# Mutating a minibinder against a Leptospira SGNH domain protein

The target was an SGNH domain-containing protein from Leptospira alstonii.

Target sequence: MIGPLPEWEGGLPNVLIKRIVFDKKTDIPERMIPQKFDKIVELDEEFRRLSRELDIVYISPIGYLCNSEGCITRIGDKADSLVAFDHGHLTQIGTEFFIRQIFPELGAYISKPIK

Starting minibinder: NELSESDLQAFADLLRSVKKIFRNNPDLFEAFLSQGGKDIDEVDAEAVFEFLEEIADLLESGDKEEAIKILESQPSSSPSFTLVKQIVLDALRQ

Backbone model:
Amino acid sequence: MIGPLPEWEGGLPNVLIKRIVFDKKTDIPERMIPQKFDKIVELDEEFRRLSRELDIVYISPIGYLCNSEGCITRIGDKADSLVAFDHGHLTQIGTEFFIRQIFPELGAYISKPIK
Amino acid sequence: NELSESDLQAFADLLRSVKKIFRNNPDLFEAFLSQGGKDIDEVDAEAVFEFLEEIADLLESGDKEEAIKILESQPSSSPSFTLVKQIVLDALRQ
């Protein structure tokens, strides 16, 4: 089971445009706290609890993409390296980053010697 | 509340990045267009990309009035695109 992704209201580019327009901040923070993030955290906790009850593997995207400083917005220094775009979608760069975060767990499972 | 030259440059860079993201993520671009209405089959992707570059170039050169005229002449067909368009227009009119 894969849990909820971080969500950017209006899309991440729109969040960044608002930051320029209203706050006059032209930098792209590596991490930002999404609007309504508390609701996504509650949903992730519920899915994690359900996955334990059903004895299934749970992958938490916010567990890999987020911390106390917020959720990752970019991999590089420029806006063409954004990890997300619209409500609930990752870019190709964001998808590759997320898969690389979970690969060690997948790799360890697949690579275990079965005897 | 007025945007500086550096604010306009960051704005232009962001619009160019949106174009690159759409080119590199065709399914994401299609999903974004479908939020705006029923006419997604009629959208010329290269025209959208040229539009984004034209606005970015005008912002970089400081041609705010020309950018506003072009934005105002475009019908909005997407709620998400409408919001971005309105934010850009509101900023440029200040």
């Amino acid at each position: 089971m894969i849990g909820p992704l971080p969500e950017w209201e209006g899309g991440l580019p729109n969040v960044l445009i608002k930051r320029i327009v209203f706050d006059k901040k032209t930098d792209i923070p590596e991490r930002m706290i999404p609007q309504k993030f508390d609701k996504i955290v509650e949903l992730d906790e519920e899915f994690r609890r359900l996955s334990r009850e059903l004895d299934i593997v749970y992958i938490s995207p916010i567990g890999y993409l987020c911390n106390s400083e917020g959720c990752i917005t970019r991999i590089g220094d420029k806006a063409d390296s954004l990890v997300a775009f619209d409500h609930g979608h990752l870019t190709q760069i964001g998808t590759e980053f997320f898969i690389r975060q979970i690969f060690p767990e997948l790799g360890a499972y697949i690579s275990k010697p079965i005897k | 509340n007025e945007l500086s030259e550096s604010d306009l440059q960051a704005f232009a860079d962001l619009l160019r990045s949106v174009k690159k993201i759409f080119r590199n993520n065709p399914d994401l671009f299609e999903a974004f267009l479908s939020q705006g209405g029923k006419d997604i089959d009629e959208v010329d992707a290269e025209a959208v990309f040229e539009f984004l570059e034209e606005i970015a170039d005008l912002l970089e050169s400081g041609d705010k009035e020309e950018a506003i005229k072009i934005l105002e002449s475009q019908p909005s067909s997407s709620p998400s695109f409408t919001l971005v368009k309105q934010i850009v227009l509101d900023a440029l009119r200040q």

Nothing was measured in a lab: every structure and outcome here is a computed prediction.

## S17E/K20Y/F22R/F32Y

In the starting design, the first incumbent, S17 touched target A79 and D80, K20 formed a salt bridge with target D80, and F22 and F32 lay against target F85. Predicted binding was weaker for the mutant. It could not be placed reliably on the target, perhaps because an acid replaced a base near D80 and F85's partners became more polar.

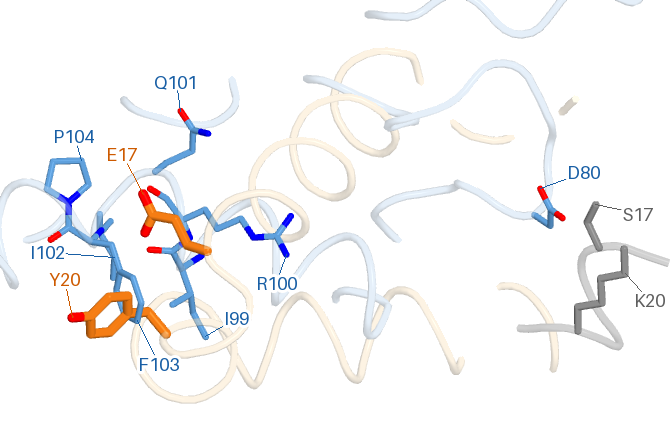
S17E and K20Y overlaid on the earlier pose near target D80, with old side chains gray, new ones orange and target residues blue. The close-ups each come from a single predicted structure, whose polar contacts are dashed; the text counts only contacts that most of the models share.

## L14I

Binder L14, in helix 1, rested against target L16 and I17. The mutation brought a large predicted gain and became the incumbent. I14 kept both contacts and added target P13, while binder D7 and A10 reached target I20. Isoleucine branches closer to the backbone than leucine, a shape that probably suited this hydrophobic patch.

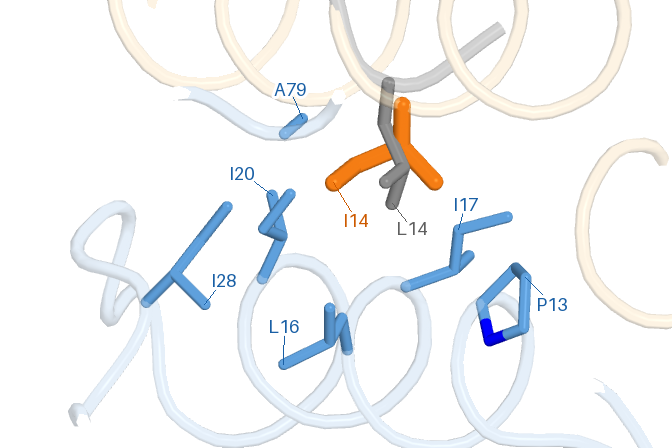
L14I beside target P13, L16 and I17.

## D7E/F22M/N25D/A91P

Binder D7 touched target I20, F22 touched target F85, N25 met target T91 and Q92, and A91 sat against target V21. This mutant was expected to be a stronger binder, and all four mutations were kept. E7 extended to target K24 and T26, M22 stayed on F85, D25 made little contact, and P91 met target I17. A longer acid near K24 plausibly helped, but no mutation was tested alone.

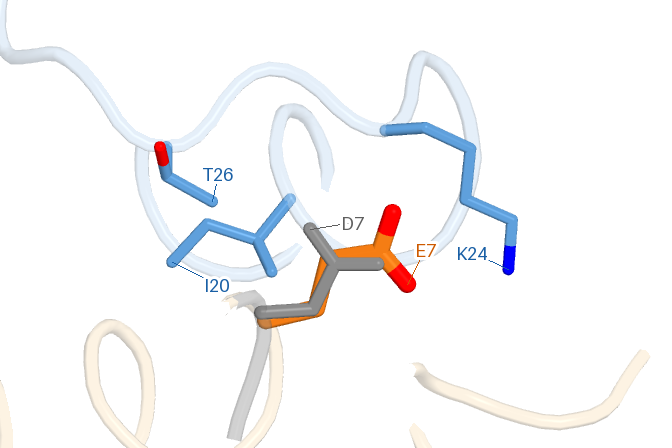
D7E with target I20, K24 and T26.

## A31L

In helix 2, binder A31 contacted target H89. Predicted binding was essentially unchanged, so the incumbent stayed. Leucine touched the same histidine and found no new partner for its extra bulk.

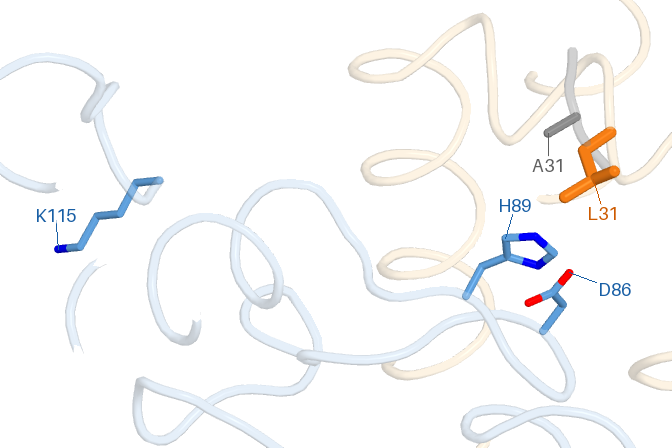
A31L near target D86 and H89.

## I14L/M22F/A31I/P91A

Three mutations restored starting residues: I14 had contacted target P13, L16 and I17, M22 target F85, and P91 target I17. The fourth replaced A31, beside target H89. The modelled interaction got much weaker. L14 lost P13 and touched target A79, and hydrogen bonds to target D80 and D86 disappeared. Given the earlier L14I result, the reversal at position 14 was the leading suspect.

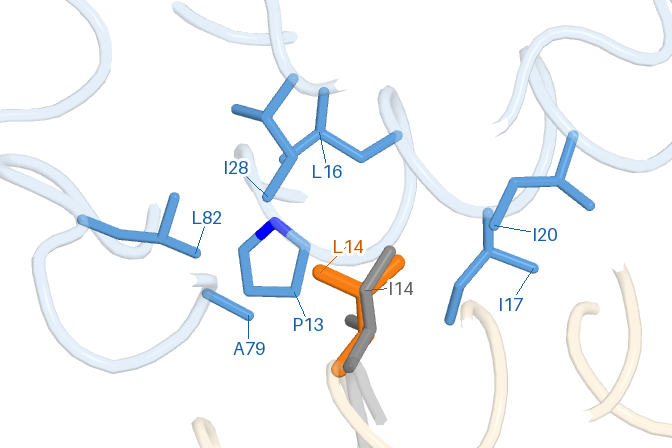
I14L among target P13, L16, I17 and A79.

## L3F/E7K/P91Y/Q94L

Binder L3 lay on target V21, and E7 on target I20, K24 and T26; P91 and Q94 touched target I17 and F22, respectively. The result was a large predicted loss. F3 had no stable partner, Y91 shifted to V21, and K7 put a positive charge beside K24. Repulsion between the two lysines may have contributed.

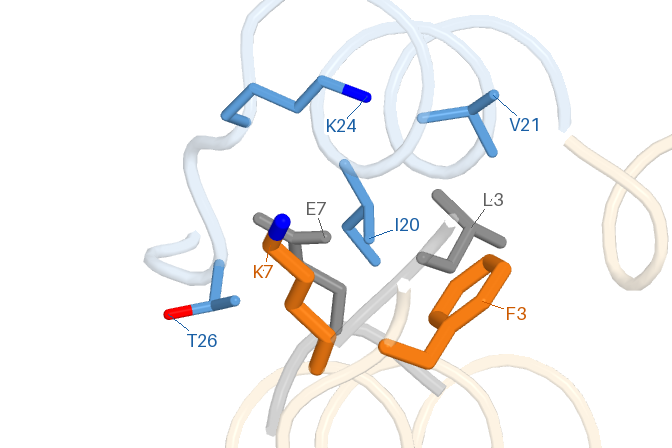
E7K and L3F near target V21 and K24.

## E2N/S6E/S17I/L83F

Binder E2 made a backbone hydrogen bond to target K24, and S17 bonded to the backbone of target A79 and D80. S6 and L83 only grazed target T26 and F85, respectively. Predicted binding held about level, and the incumbent remained. N2 kept the backbone bond, E6 bonded to T26, and I17 traded its hydrogen bonds for packing against target A79 and L82. Gains and losses may have cancelled.

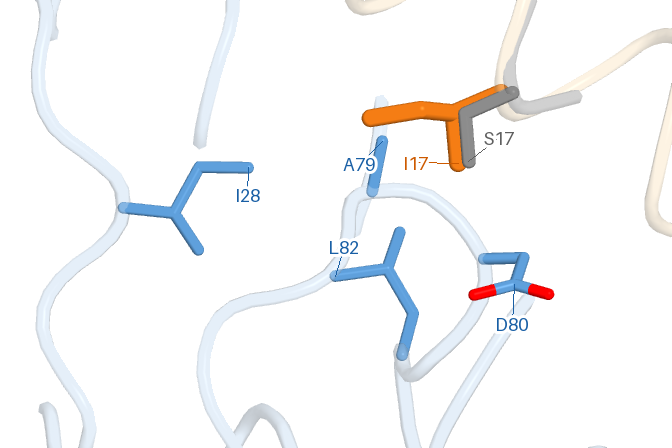
S17I beside target A79, D80 and L82.

## E2L/L3Y/Q35A/Q86E

Binder E2 bonded to target K24, L3 touched target V21, Q35 hydrogen-bonded to target D86 and H89, and Q86 brushed target N14. Together the mutations were predicted to impair binding. Y3 still met V21, but L2 lost the backbone bond, and neither A35 nor E86 held a contact. Losing polar links at separate sites was a plausible cause.

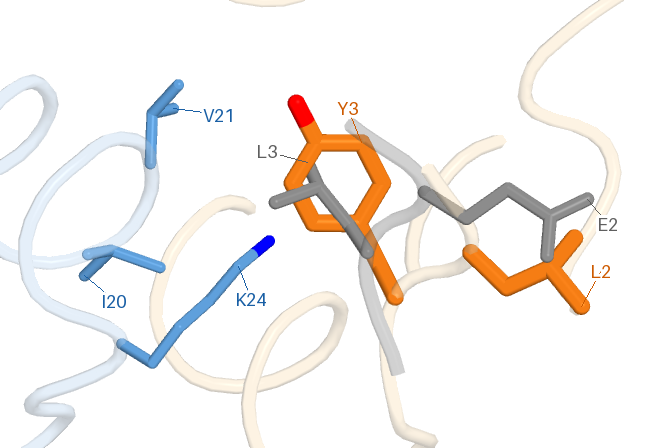
L3Y and E2L with target I20, V21 and K24.

## E2F/E7H/I21V/Q94H

Binder E2 and E7 both met target K24, I21 packed against target L82, F85 and T91, and Q94 touched target F22. This mutant was expected to be a weaker binder. H7 bonded to the K24 backbone, but F2 lost its own bond there and the shorter V21 no longer reached L82. Removing two acids near a lysine may also have been costly.

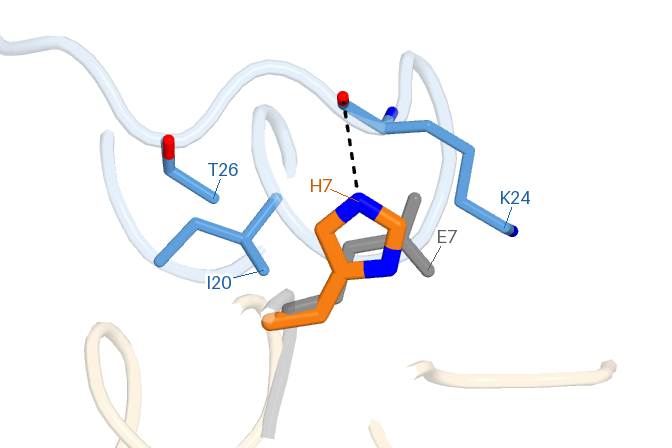
E7H facing target I20, K24 and T26.

## A31D

Binder A31, against target H89, was next replaced with an acid. There was no clear predicted gain or loss, and the mutation was not kept. D31 formed a hydrogen bond to H89, but such bonds compete with water and often add little. With A31L, this suggested a tolerant position.

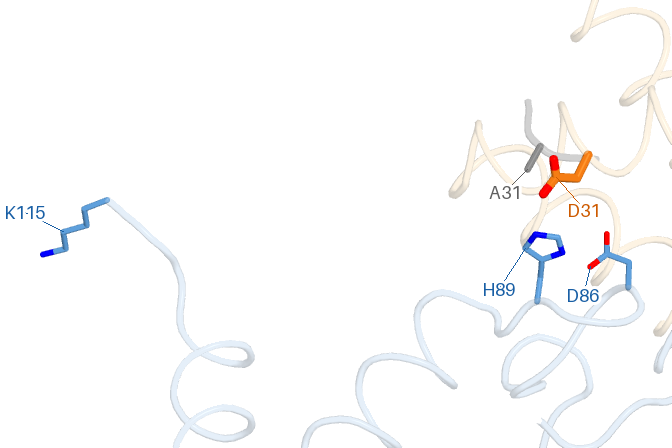
A31D next to target D86 and H89.

## N1E/E7I/I21R/M22K

Binder N1 skimmed target K24, E7 touched target I20, K24 and T26, and I21 and M22 both packed against target F85. Predicted binding was far weaker. No trustworthy binding position emerged, so contacts could not be assigned. Two positive side chains in place of F85's nonpolar partners were a likely liability.

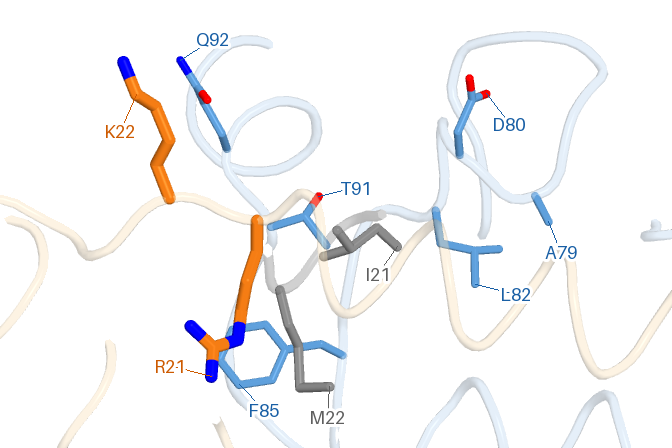
I21R and M22K near target L82, F85 and T91.

## L3A/A10R/L15G/P91V

Binder L3 contacted target V21, and A10 sat against target I20 and T26. P91 touched target I17, which L15 just grazed. The mutations were predicted to impair binding severely, leaving the binder's placement uncertain. Arginine may have been too large for alanine's space, and glycine, with its flexible backbone, may have destabilized helix 1.

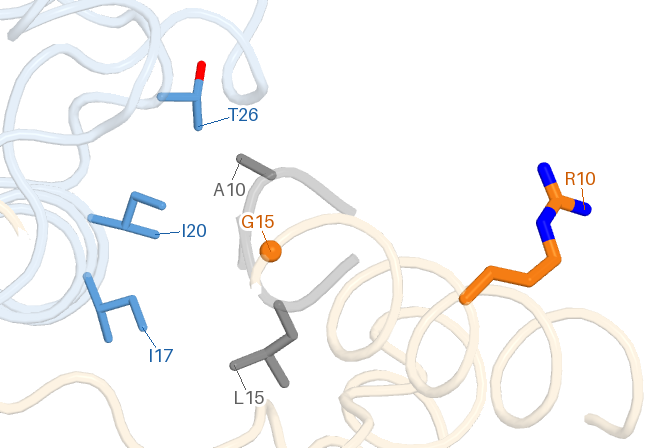
A10R and L15G superimposed on the earlier pose, by target I17, I20 and T26.

## F11S

The ring of binder F11 lay against target I17 and V21. The modelled interaction stayed about the same, as did the incumbent. S11 made only a glancing contact with target I20, so the ring was apparently dispensable: a contact in a structure need not contribute much.

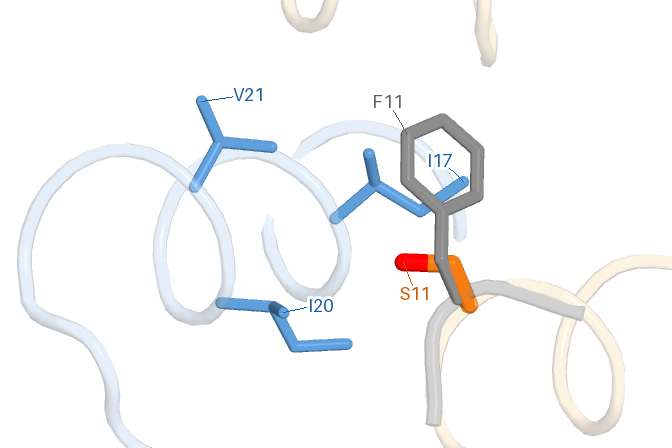
F11S with target I17, I20 and V21.

## M22Q

Binder M22 packed against target F85. This single mutation produced a large predicted loss. Q22 kept no consistent contact, and binder S17 and A31 came away from target D80 and H89, respectively. Glutamine is close to methionine in size, so its polarity was the probable problem, consistent with the losses in mutants carrying R22 or K22.

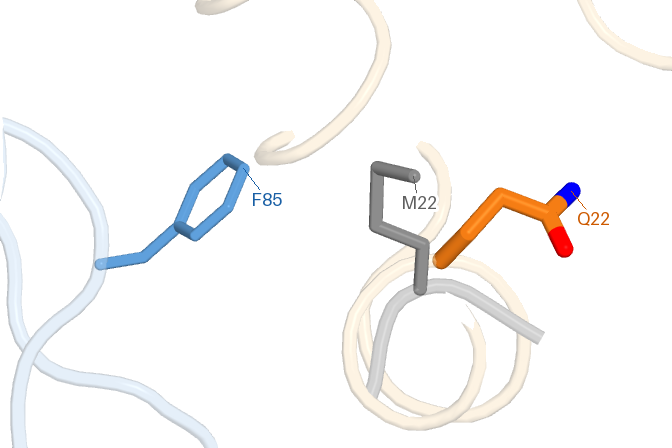
M22Q beside target F85.

## V18M

Binder V18, in helix 1, touched target P13 and F85. With methionine there, predicted binding was stronger, and the mutant became the incumbent. M18 had the same partners, and hydrogen bonds to target D80 and D86 were actually lost, so the contacts did not explain the gain. A longer, flexible side chain may have filled the space better.

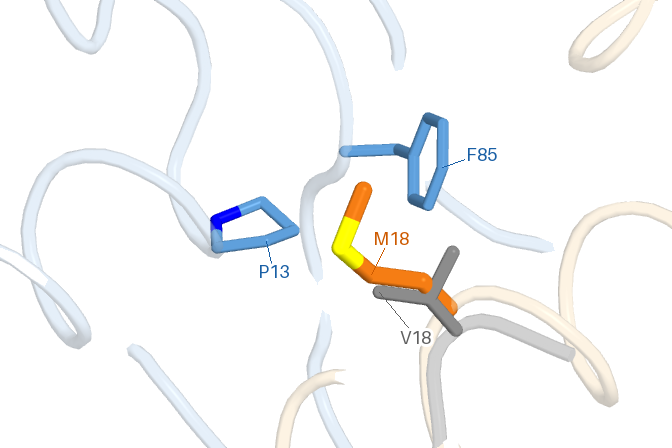
V18M with target P13 and F85.

## E2Y/F11I/Q35R/S77I

Binder E2 bonded through the backbone to target K24, F11 touched target I17 and V21, Q35 now only brushed target D86 and H87, and S77 had no stable contact. The set was predicted to improve binding and was carried forward. Y2 kept the backbone bond, I11 met target I20, and I77 remained without a partner. R35 formed a salt bridge with D86 and bonded to the H87 backbone, while binder E7 gained a salt bridge with K24. These charge pairs offered a plausible explanation, though no mutation was isolated.

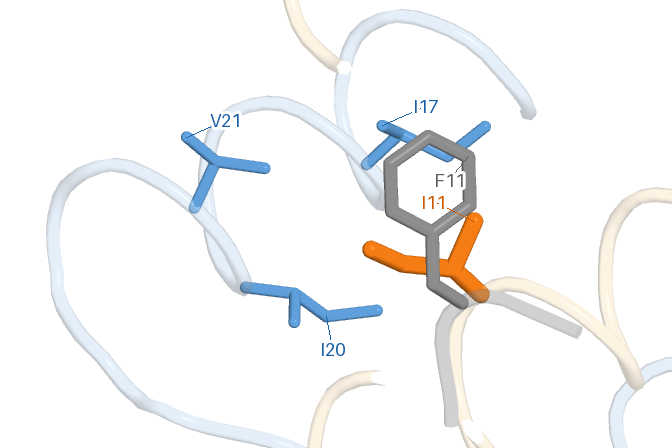
F11I near target I17, I20 and V21.

## E7S/S17D/M18L/R35Y

Binder E7 and R35 held the salt bridges to target K24 and D86, S17 bonded to the backbone of target A79, and M18 touched target P13 and F85. The mutant was expected to be a much weaker binder. It had no dependable modelled position, possibly because it removed both charge pairs and placed an acid near target D80.

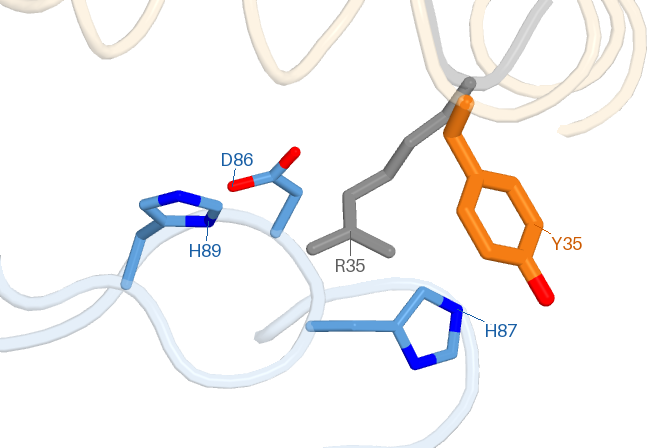
R35Y overlaid on the earlier pose, near target D86, H87 and H89.

## E7L/I21V/L28Q/L83F

Binder E7 paired with target K24, I21 and L28 lay against target F85, and L83 touched target N14. The modelled interaction got far weaker. L7 still touched K24 but could not form a salt bridge, and binder R35 lost its bridge too. V21 stayed on F85, Q28 left it for the backbone of target L90, and F83 lost contact. Poorer charge pairing and less cover for F85 probably both mattered.

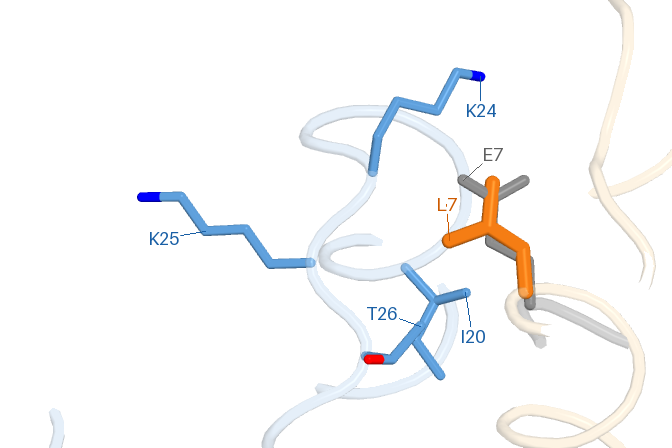
E7L alongside target I20, K24 and T26.

## S17I/A31K/S80V/I87M

Binder S17 and S80 bonded to the backbone of target A79 and G10, respectively; A31 grazed target D86 and H89; and I87 packed against target K18, V21 and F22. The outcome was a predicted loss. Both serine bonds vanished, K31 touched H89, and M87 shifted to target N14. Since S17I had appeared in a neutral mutant and position 31 seemed tolerant, the helix 5 mutations at 80 and 87 were the likelier causes.

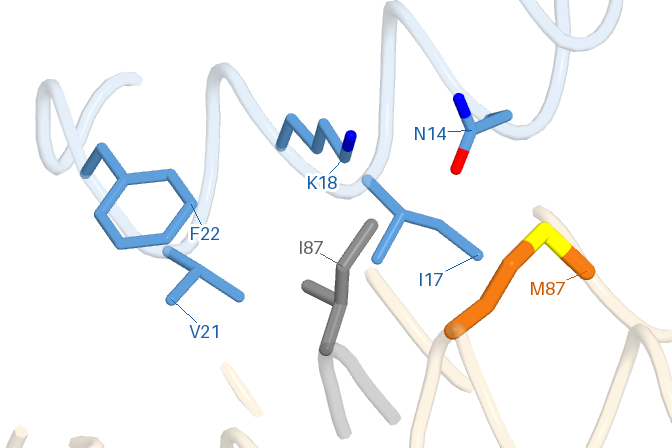
I87M among target N14, K18, V21 and F22.

## What the predictions favor

The best design was the incumbent produced by E2Y/F11I/Q35R/S77I, which also carried L14I, D7E/F22M/N25D/A91P and V18M. Its interface was modelled confidently, and it was expected to be a much stronger binder than the start.

Final sequence: NYLSESELQAIADILRSMKKIMRNDPDLFEAFLSRGGKDIDEVDAEAVFEFLEEIADLLESGDKEEAIKILESQPSISPSFTLVKQIVLDPLRQ

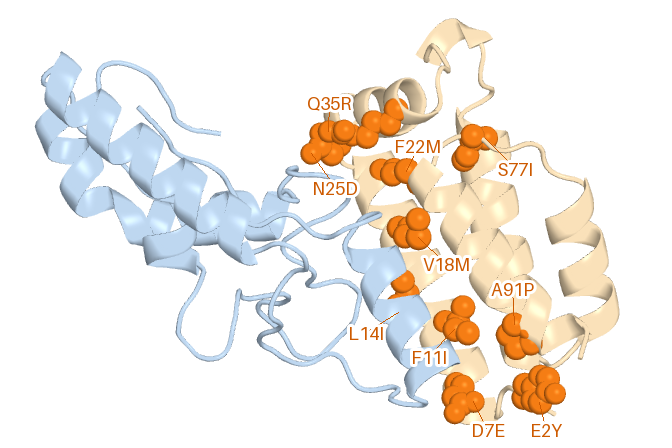
The final complex, with the target pale blue, the binder pale orange and side chains that differ from the start as orange spheres.

The predictions favor well-fitted nonpolar side chains on two target patches. Against target P13, L16 and I17, binder position 14 prefers isoleucine to leucine. Around target F85, methionine beats valine at binder position 18 and glutamine at 22, with I21, L28 and F32 completing the cover. These preferences at 14, 18 and 22 have the firmest support, because each was tested alone.

Evidence from combined mutations favors glutamate at binder position 7 for target K24 and arginine at 35 for target D86. It also supports keeping binder K20 by target D80, a small residue at 10, serine at 80 and isoleucine at 87. Binder positions 11 and 31 appear permissive. The predictions argue against polar or charged side chains facing target F85, a positive charge beside target K24, acids near target D80, and glycine within the binder's first helix.